Client: My target is a YolD-like family protein from Bacillaceae: MAKKEIASKKKEPKHPSRDEFELEELAATLTEAMEEEVYKTFSVYKHDEPLSGMVIKMDANTKLIHIKDKFMNVHKIHFLDILNVSLVEG

The starting nanobody is: QVQLVESGGGMVQPGGSLRLSCAASGFPIRDRILSWVRRAPGKGPEWVSTITSRRGRKNYADSVKGRFTISRDNAKNTLYLQMNSLKPEDTALYYCAAFDTETDENHWGQGTQVTVSS

In silico complex, binder last:
């Protein structure tokens, strides 16, 4: 905690660091959710609350994942900012 | 030219039933995410139900679960909402919406009025 805060105080990364295997798993998970047309819960970097929605598009040019929520809004979230994808309970 | 036309609204007593229809033209409904949204007097839009395009998965707001059933007939290019056990709280203008994945926008119909009153 203190070491991490000191080391990154003025150079907070734009996106969290993850290895290539983790990113490949994330991409596969997002692709499957989009193909199955199911709602998922997304943990998003620097967001206080998780996002519940359906992946409707993965834009390779912008690296943005388009997530449609149940309130009829579309959220465009950078692929690298998606920390976790989990099942929607309910 | 995309067009959605709702019908089937009317006045009904509490406990009654209605079936709403949404006739689509200009696109195959199987290629869109289709929703019912309602707007009660003095309130903002409230999502009611969605049926997904390829898988046909159905989702409902908690307030209507068990009472309303969304369905579609791809051959007639028509979306439906069967509403049973209607309550005064269900009184609203009901819209259908078709979500366009290329634009990230919903296309809306004009709405059909449902009034549940003694």
């Amino acid at each position: 905690m203190a070491k991490k805060e000191i080391a990154s105080k003025k150079k907070e990364p734009k996106h969290p660091s993850r290895d290539e295997f983790e990113l490949e798993e994330l991409a596969a998970t997002l692709t499957e959710a989009m193909e199955e047309e199911v709602y998922k819960t997304f943990s998003v970097y620097k967001h206080d609350e998780p996002l519940s929605g359906m992946v409707i598009k993965m834009d390779a040019n912008t690296k943005l994942i388009h997530i449609k929520d149940k309130f009829m809004n579309v959220h465009k979230i950078h692929f690298l900012d998606i920390l976790n994808v989990s099942l929607v309970e309910g | 030219q995309v067009q959605l036309v709702e019908s089937g609204g009317g006045m009904v007593q509490p406990g009654g039933s209605l079936r709403l229809s949404c006739a689509a033209s200009g696109f195959p409904i199987r290629d869109r995410i289709l929703s019912w949204v309602r707007r009660a007097p003095g309130k903002g839009p409230e999502w009611v139900s969605t049926i997904t395009s390829r898988r046909g998965r159905k989702n409902y707001a908690d307030s209507v679960k068990g009472r309303f059933t969304i369905s579609r007939d791809n051959a007639k290019n028509t979306l439906y909402l069967q509403m049973n056990s209607l309550k005064p709280e269900d009184t609203a203008l009901y819209y259908c919406a078709a979500f366009d994945t290329e634009t990230d926008e919903n296309h809306w119909g004009q709405g059909t009025q449902v009034t549940v009153s003694s």

How does it sit?

Consultant: Every structure and outcome here is computed, not measured. With each chain numbered sequentially, CDR2 meets an acidic patch: T52, S53, R54 and R55 hydrogen-bond to target E37, while R55 and R57 form salt bridges with target E36. In CDR3, F99 rests on target I56, K68 and V74, and D104 pairs with target K76. The framework covers target K70 and M72.

Client: Binder R57 also touches target V38. Does R57N push affinity up or down?

Consultant: Neither, by prediction, so the start remains our working design. Asparagine loses the salt bridge but hydrogen-bonds to the backbone of target E36 and E37, which may compensate.

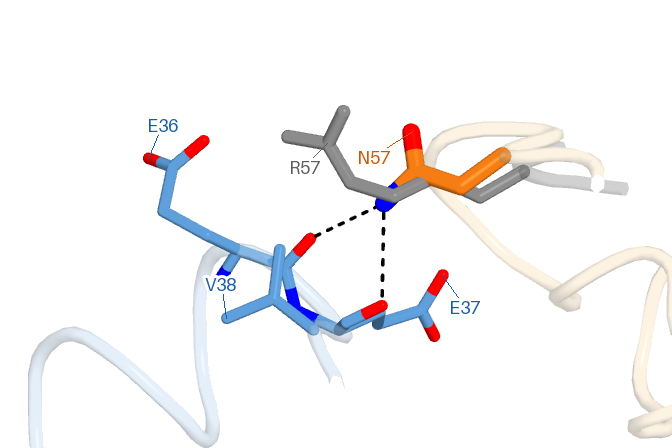
R57N beside target E36, E37 and V38, with the old side chain gray, the new orange and the target blue. Only one of the repeated predictions is pictured each time, with dashes for its possible hydrogen bonds; the discussion ignores those that don't recur across predictions.

Client: Binder S53 bonds to target E37, and R57 to target E36. Is S53P/R57T an improvement?

Consultant: No, a predicted step backward. Proline touches target E37 without hydrogen bonding, and threonine only grazes the patch. Either loss could be responsible.

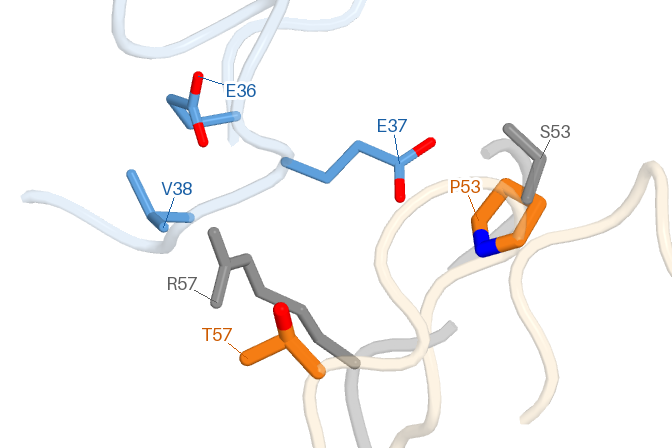
S53P/R57T beside target E36, E37 and V38.

Client: Binder R54 bonds to target M34, E35 and E37, while A97 hardly reaches target M72. Is R54H/A97L beneficial, detrimental or neutral?

Consultant: Beneficial in the model, and it becomes the working design. Histidine keeps only the backbone bond to target E37, while leucine settles against target M72. The added hydrophobic contact may outweigh the lost bonds, though neither mutation is isolated.

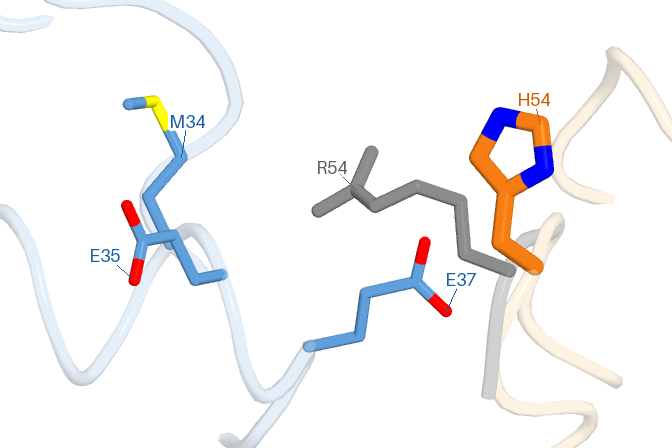
R54H beside target M34, E35 and E37.

Client: Binder I33 lies against target M54 and K68. Does I33N enhance binding?

Consultant: No, it reduces predicted binding. Asparagine only brushes those residues, and binder S53 loses its backbone bond to target E37. This spot probably prefers a nonpolar side chain.

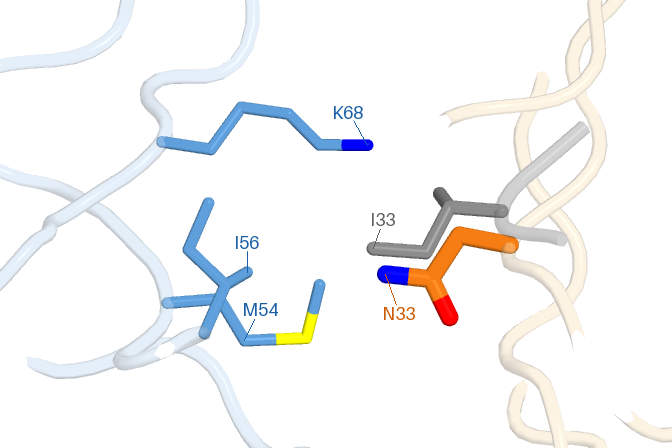
I33N beside target M54, I56 and K68.

Client: Binder T52 bonds to target E37 and touches target M54. Does T52S tighten or loosen binding?

Consultant: It loosens it greatly, by prediction, leaving no reliable pose. Serine keeps the hydroxyl, so threonine's methyl group probably supplies packing or orients that bond.

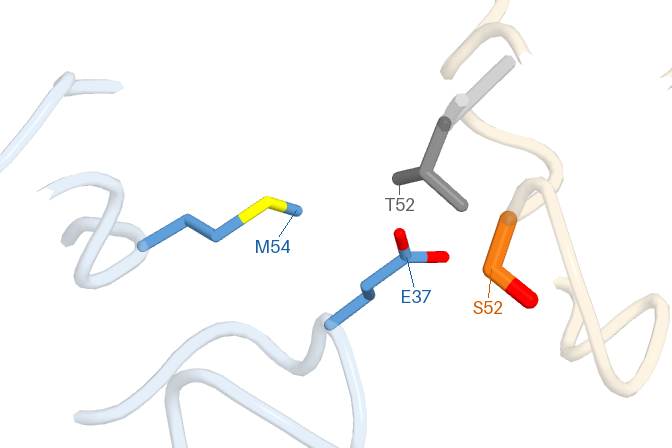
T52S beside target E37 and M54.

Client: T52I/D104N changes that threonine and the aspartate contacting target H66 and V74. Is affinity up or down?

Consultant: Far down in the model, with no dependable pose to inspect. Isoleucine lacks the hydroxyl that served target E37, a plausible cause, but removing the aspartate's charge may contribute.

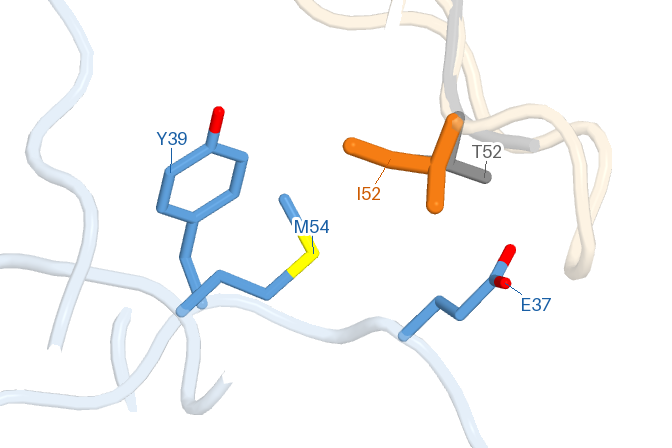
T52I laid onto the earlier design's pose, beside target E37, Y39 and M54.

Client: Binder I33 touches target M54 and K68, and G56 skims target E37. Does I33P/G56L improve things?

Consultant: No, it's a large predicted setback. Proline holds no stable contact, leucine adds little, and binder S53 loses a bond to target E37. Either mutation might distort its loop.

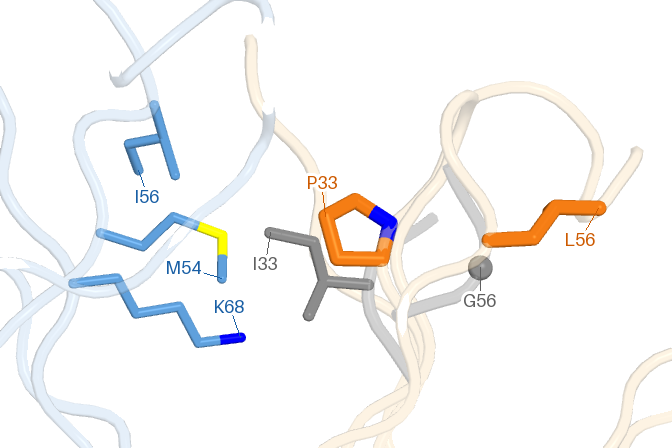
I33P/G56L with target M54, I56 and K68.

Client: Binder S53 bonds to target E37, and R55 to target E35, E36 and E37. Which label fits S53L/R55Y?

Consultant: Strongly detrimental, as computed. The backbone bonds to target E37 survive, but serine's side-chain bond goes, as do arginine's bond to target E35 and its salt bridge. Bulky, uncharged replacements probably suit this acidic patch poorly.

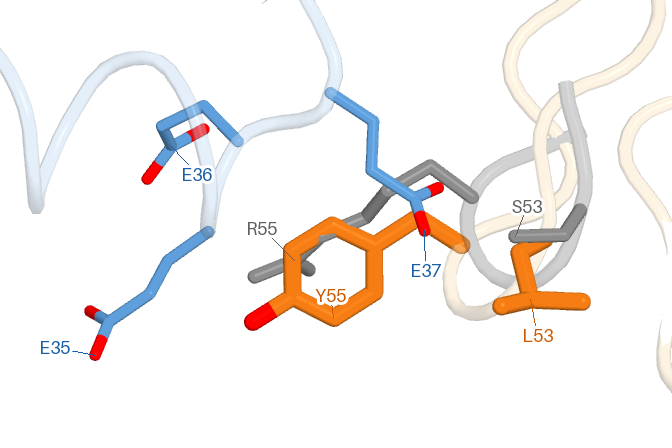
S53L/R55Y beside target E35, E36 and E37.

Client: Binder L97 rests on target M72. Does L97Y enhance binding?

Consultant: No, predicted binding is about unchanged, so leucine stays. Tyrosine only grazes target K68, F71 and M72. Contacts gained elsewhere, with target F71 and I56, may offset those binder I33 and D104 lose.

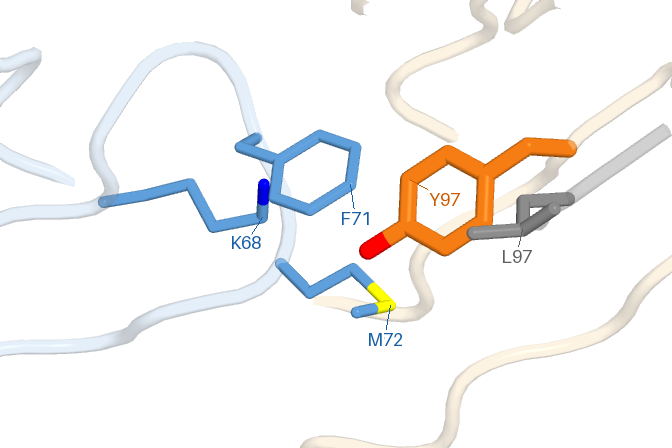
L97Y beside target K68, F71 and M72.

Client: Binder S53 and H54 both hydrogen-bond to target E37. With S53P/H54R, is binding tighter or looser?

Consultant: Tighter, by prediction, making this the working design. Both new residues lie against target E37, although serine's bonds and the contact between binder L97 and target M72 disappear. Proline may steady the loop while the restored arginine complements the negative charge, but their contributions aren't separated.

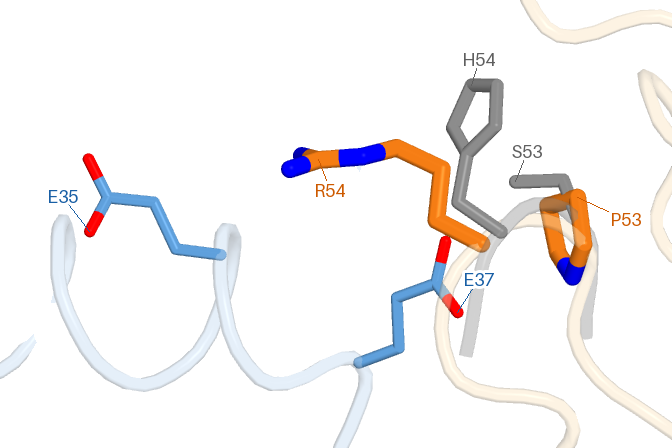
S53P/H54R beside target E35 and E37.

Client: Binder R54 contacts target E37, and F99 covers target I56, K68 and V74. Which way does R54Y/F99W move affinity?

Consultant: Sharply down, the model says. Tyrosine keeps arginine's contacts without its charge. Tryptophan misses target V74, and binder W108 leaves target M72. Lost charge or excess bulk could explain it.

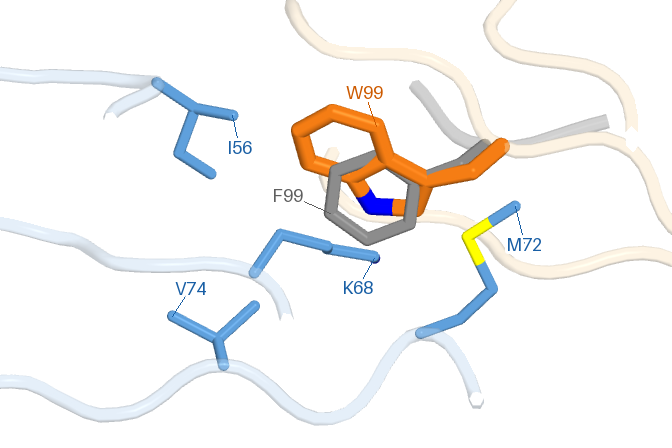
F99W beside target I56, K68, M72 and V74.

Client: Binder R57 pairs with target E36, and N106 bonds to the backbone of target M72. Is R57T/N106A an improvement?

Consultant: No, a big step backward in the prediction. Threonine trades the salt bridge for a bond to target E37, and alanine merely touches target M72. Since R57N was tolerated without that bridge, I suspect the lost N106 bond, though threonine may also hurt.

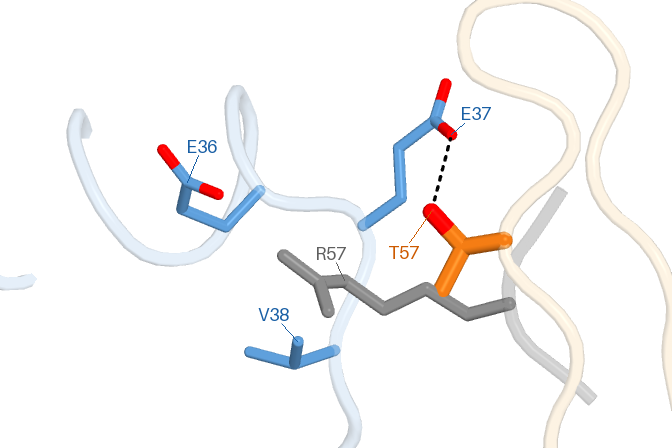
R57T beside target E36, E37 and V38.

Client: Binder D104 now just touches target V74. Is D104E beneficial, detrimental or neutral?

Consultant: Beneficial, as modelled, and it's carried forward. Glutamate contacts target I56 and V74, hydrogen-bonds to target H66 and forms a salt bridge with target K76. Its extra methylene probably brings the same charge within better reach. Binder R54 also regains its salt bridge with target E37.

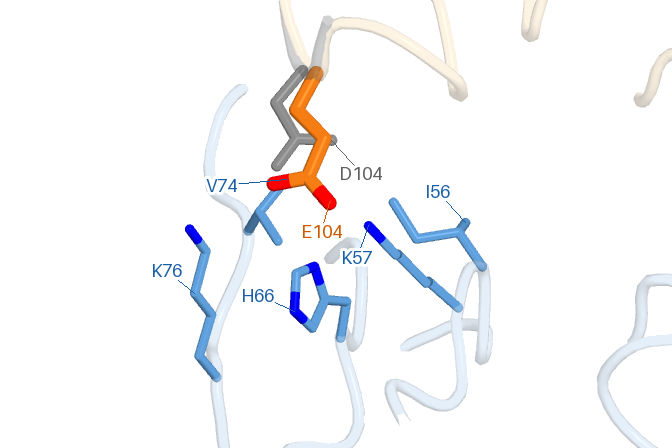
D104E beside target I56, H66, V74 and K76.

Client: Binder T50 skims target Y39 and K70, while N106 bonds to target M72. Does T50I/N106L enhance binding?

Consultant: No, expected binding falls steeply. Isoleucine meets both neighbors more fully, but leucine touches target M72 without bonding to its backbone. That again suggests the asparagine matters, without clearing T50I.

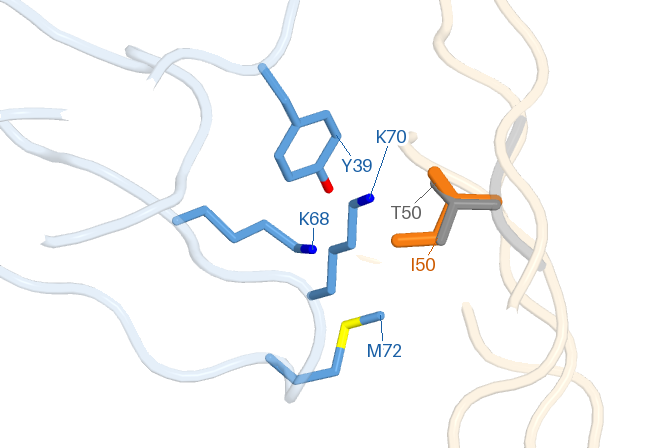
T50I beside target Y39, K68, K70 and M72.

Client: R57T/F99L replaces the arginine on target E36 and the ring on target I56, K68 and V74. Tightened or loosened?

Consultant: Loosened, by the look of the prediction. Leucine exchanges target I56 for M72, threonine scarcely reaches the acidic patch, and binder R55 also loses its salt bridge. Either site could account for the drop.

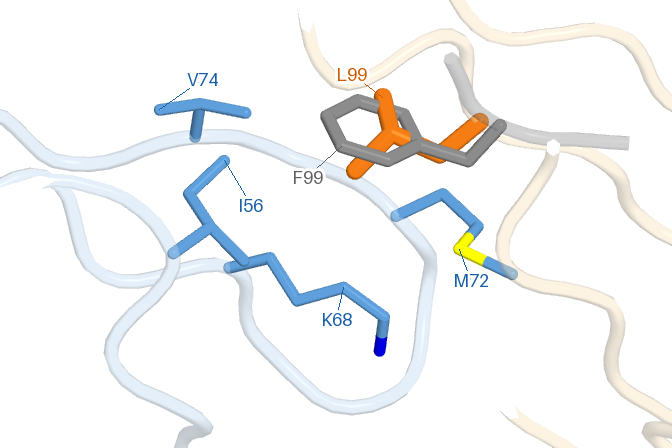
F99L beside target I56, K68, M72 and V74.

Client: Binder R57 and E104 pair with target E36 and K76, respectively. Does R57S/E104D send affinity up or down?

Consultant: Far down, as computed. Serine makes only glancing contact. Aspartate keeps its bonds to target H66 and K76 but loses packing against target I56 and H66. Undoing the favorable D104E probably costs something, and serine may add to it.

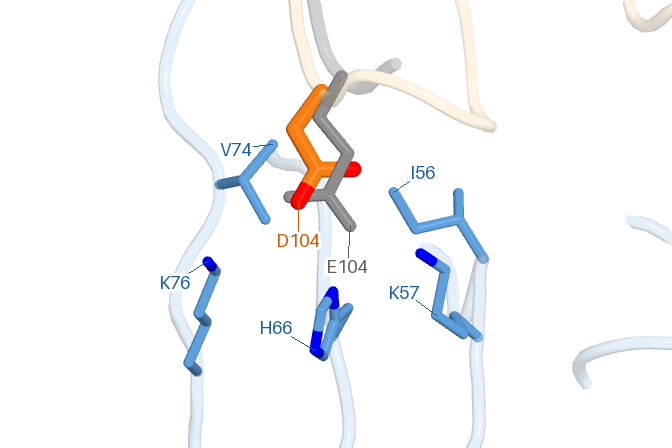
E104D beside target I56, H66, V74 and K76.

Client: Binder G56 only brushes target E37. Is G56A an improvement?

Consultant: No, it's predicted to be on par, so glycine stays. Alanine hardly reaches the target either, so its methyl group apparently has little to do.

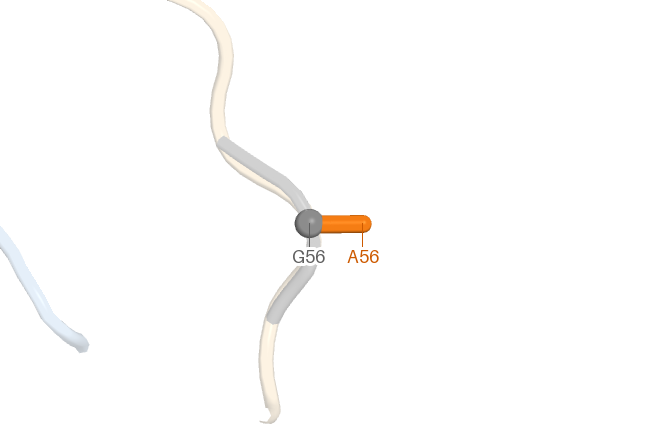
G56A, with no target residue close enough to draw.

Client: Binder T52 sits on target E37 and M54, and F99 on target I56, K68 and V74. How would you label T52R/F99W?

Consultant: Severely detrimental in the model, and without a trustworthy pose, contacts can't explain it. Both larger side chains may crowd the interface, though even the small T52S change was enough to unsettle the pose.

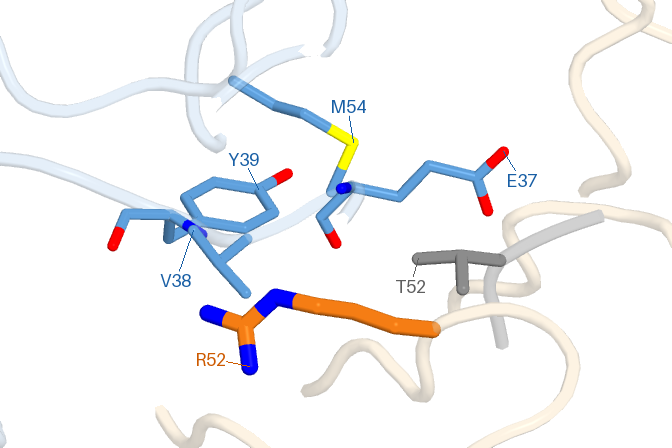
T52R beside target E37, V38, Y39 and M54.

Client: Which design comes out best overall?

Consultant: The start with S53P/A97L/D104E, which has a confidently modelled interface and is predicted to bind far better: QVQLVESGGGMVQPGGSLRLSCAASGFPIRDRILSWVRRAPGKGPEWVSTITPRRGRKNYADSVKGRFTISRDNAKNTLYLQMNSLKPEDTALYYCLAFDTETEENHWGQGTQVTVSS

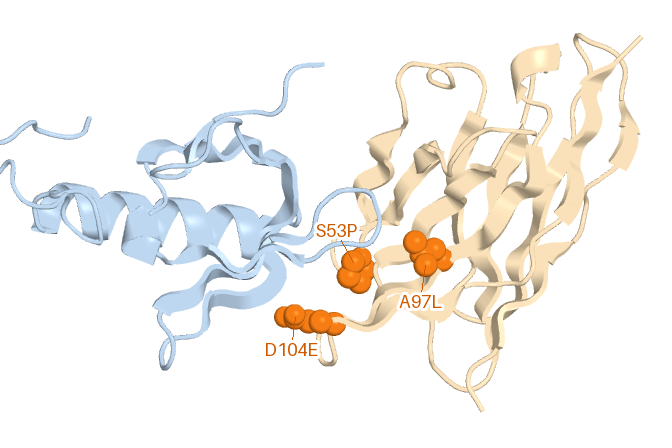
The final complex, with the target pale blue, the binder pale orange and side chains differing from the start as orange spheres.

Client: So what does this target want from a binder?

Consultant: The predictions favor a CDR2 that surrounds target E35, E36 and E37 with hydrogen bonds and positive charge. Binder T52 is the clearest requirement, apparently for both its hydroxyl and its methyl. P53 does well alongside R54 and R55, and position 57 accepts arginine or asparagine.

Along the target's strands, they favor hydrophobic binder I33 and F99, with E104 reaching target H66 and K76. Near target M72, binder position 97 takes leucine or tyrosine, and N106 supplies a hydrogen bond to the backbone.

Avoid replacing binder T52, putting asparagine at 33 or shortening E104. Be wary too of resizing F99, losing R55, putting threonine or serine at 57 or making 106 nonpolar, although those warnings rest on paired mutations.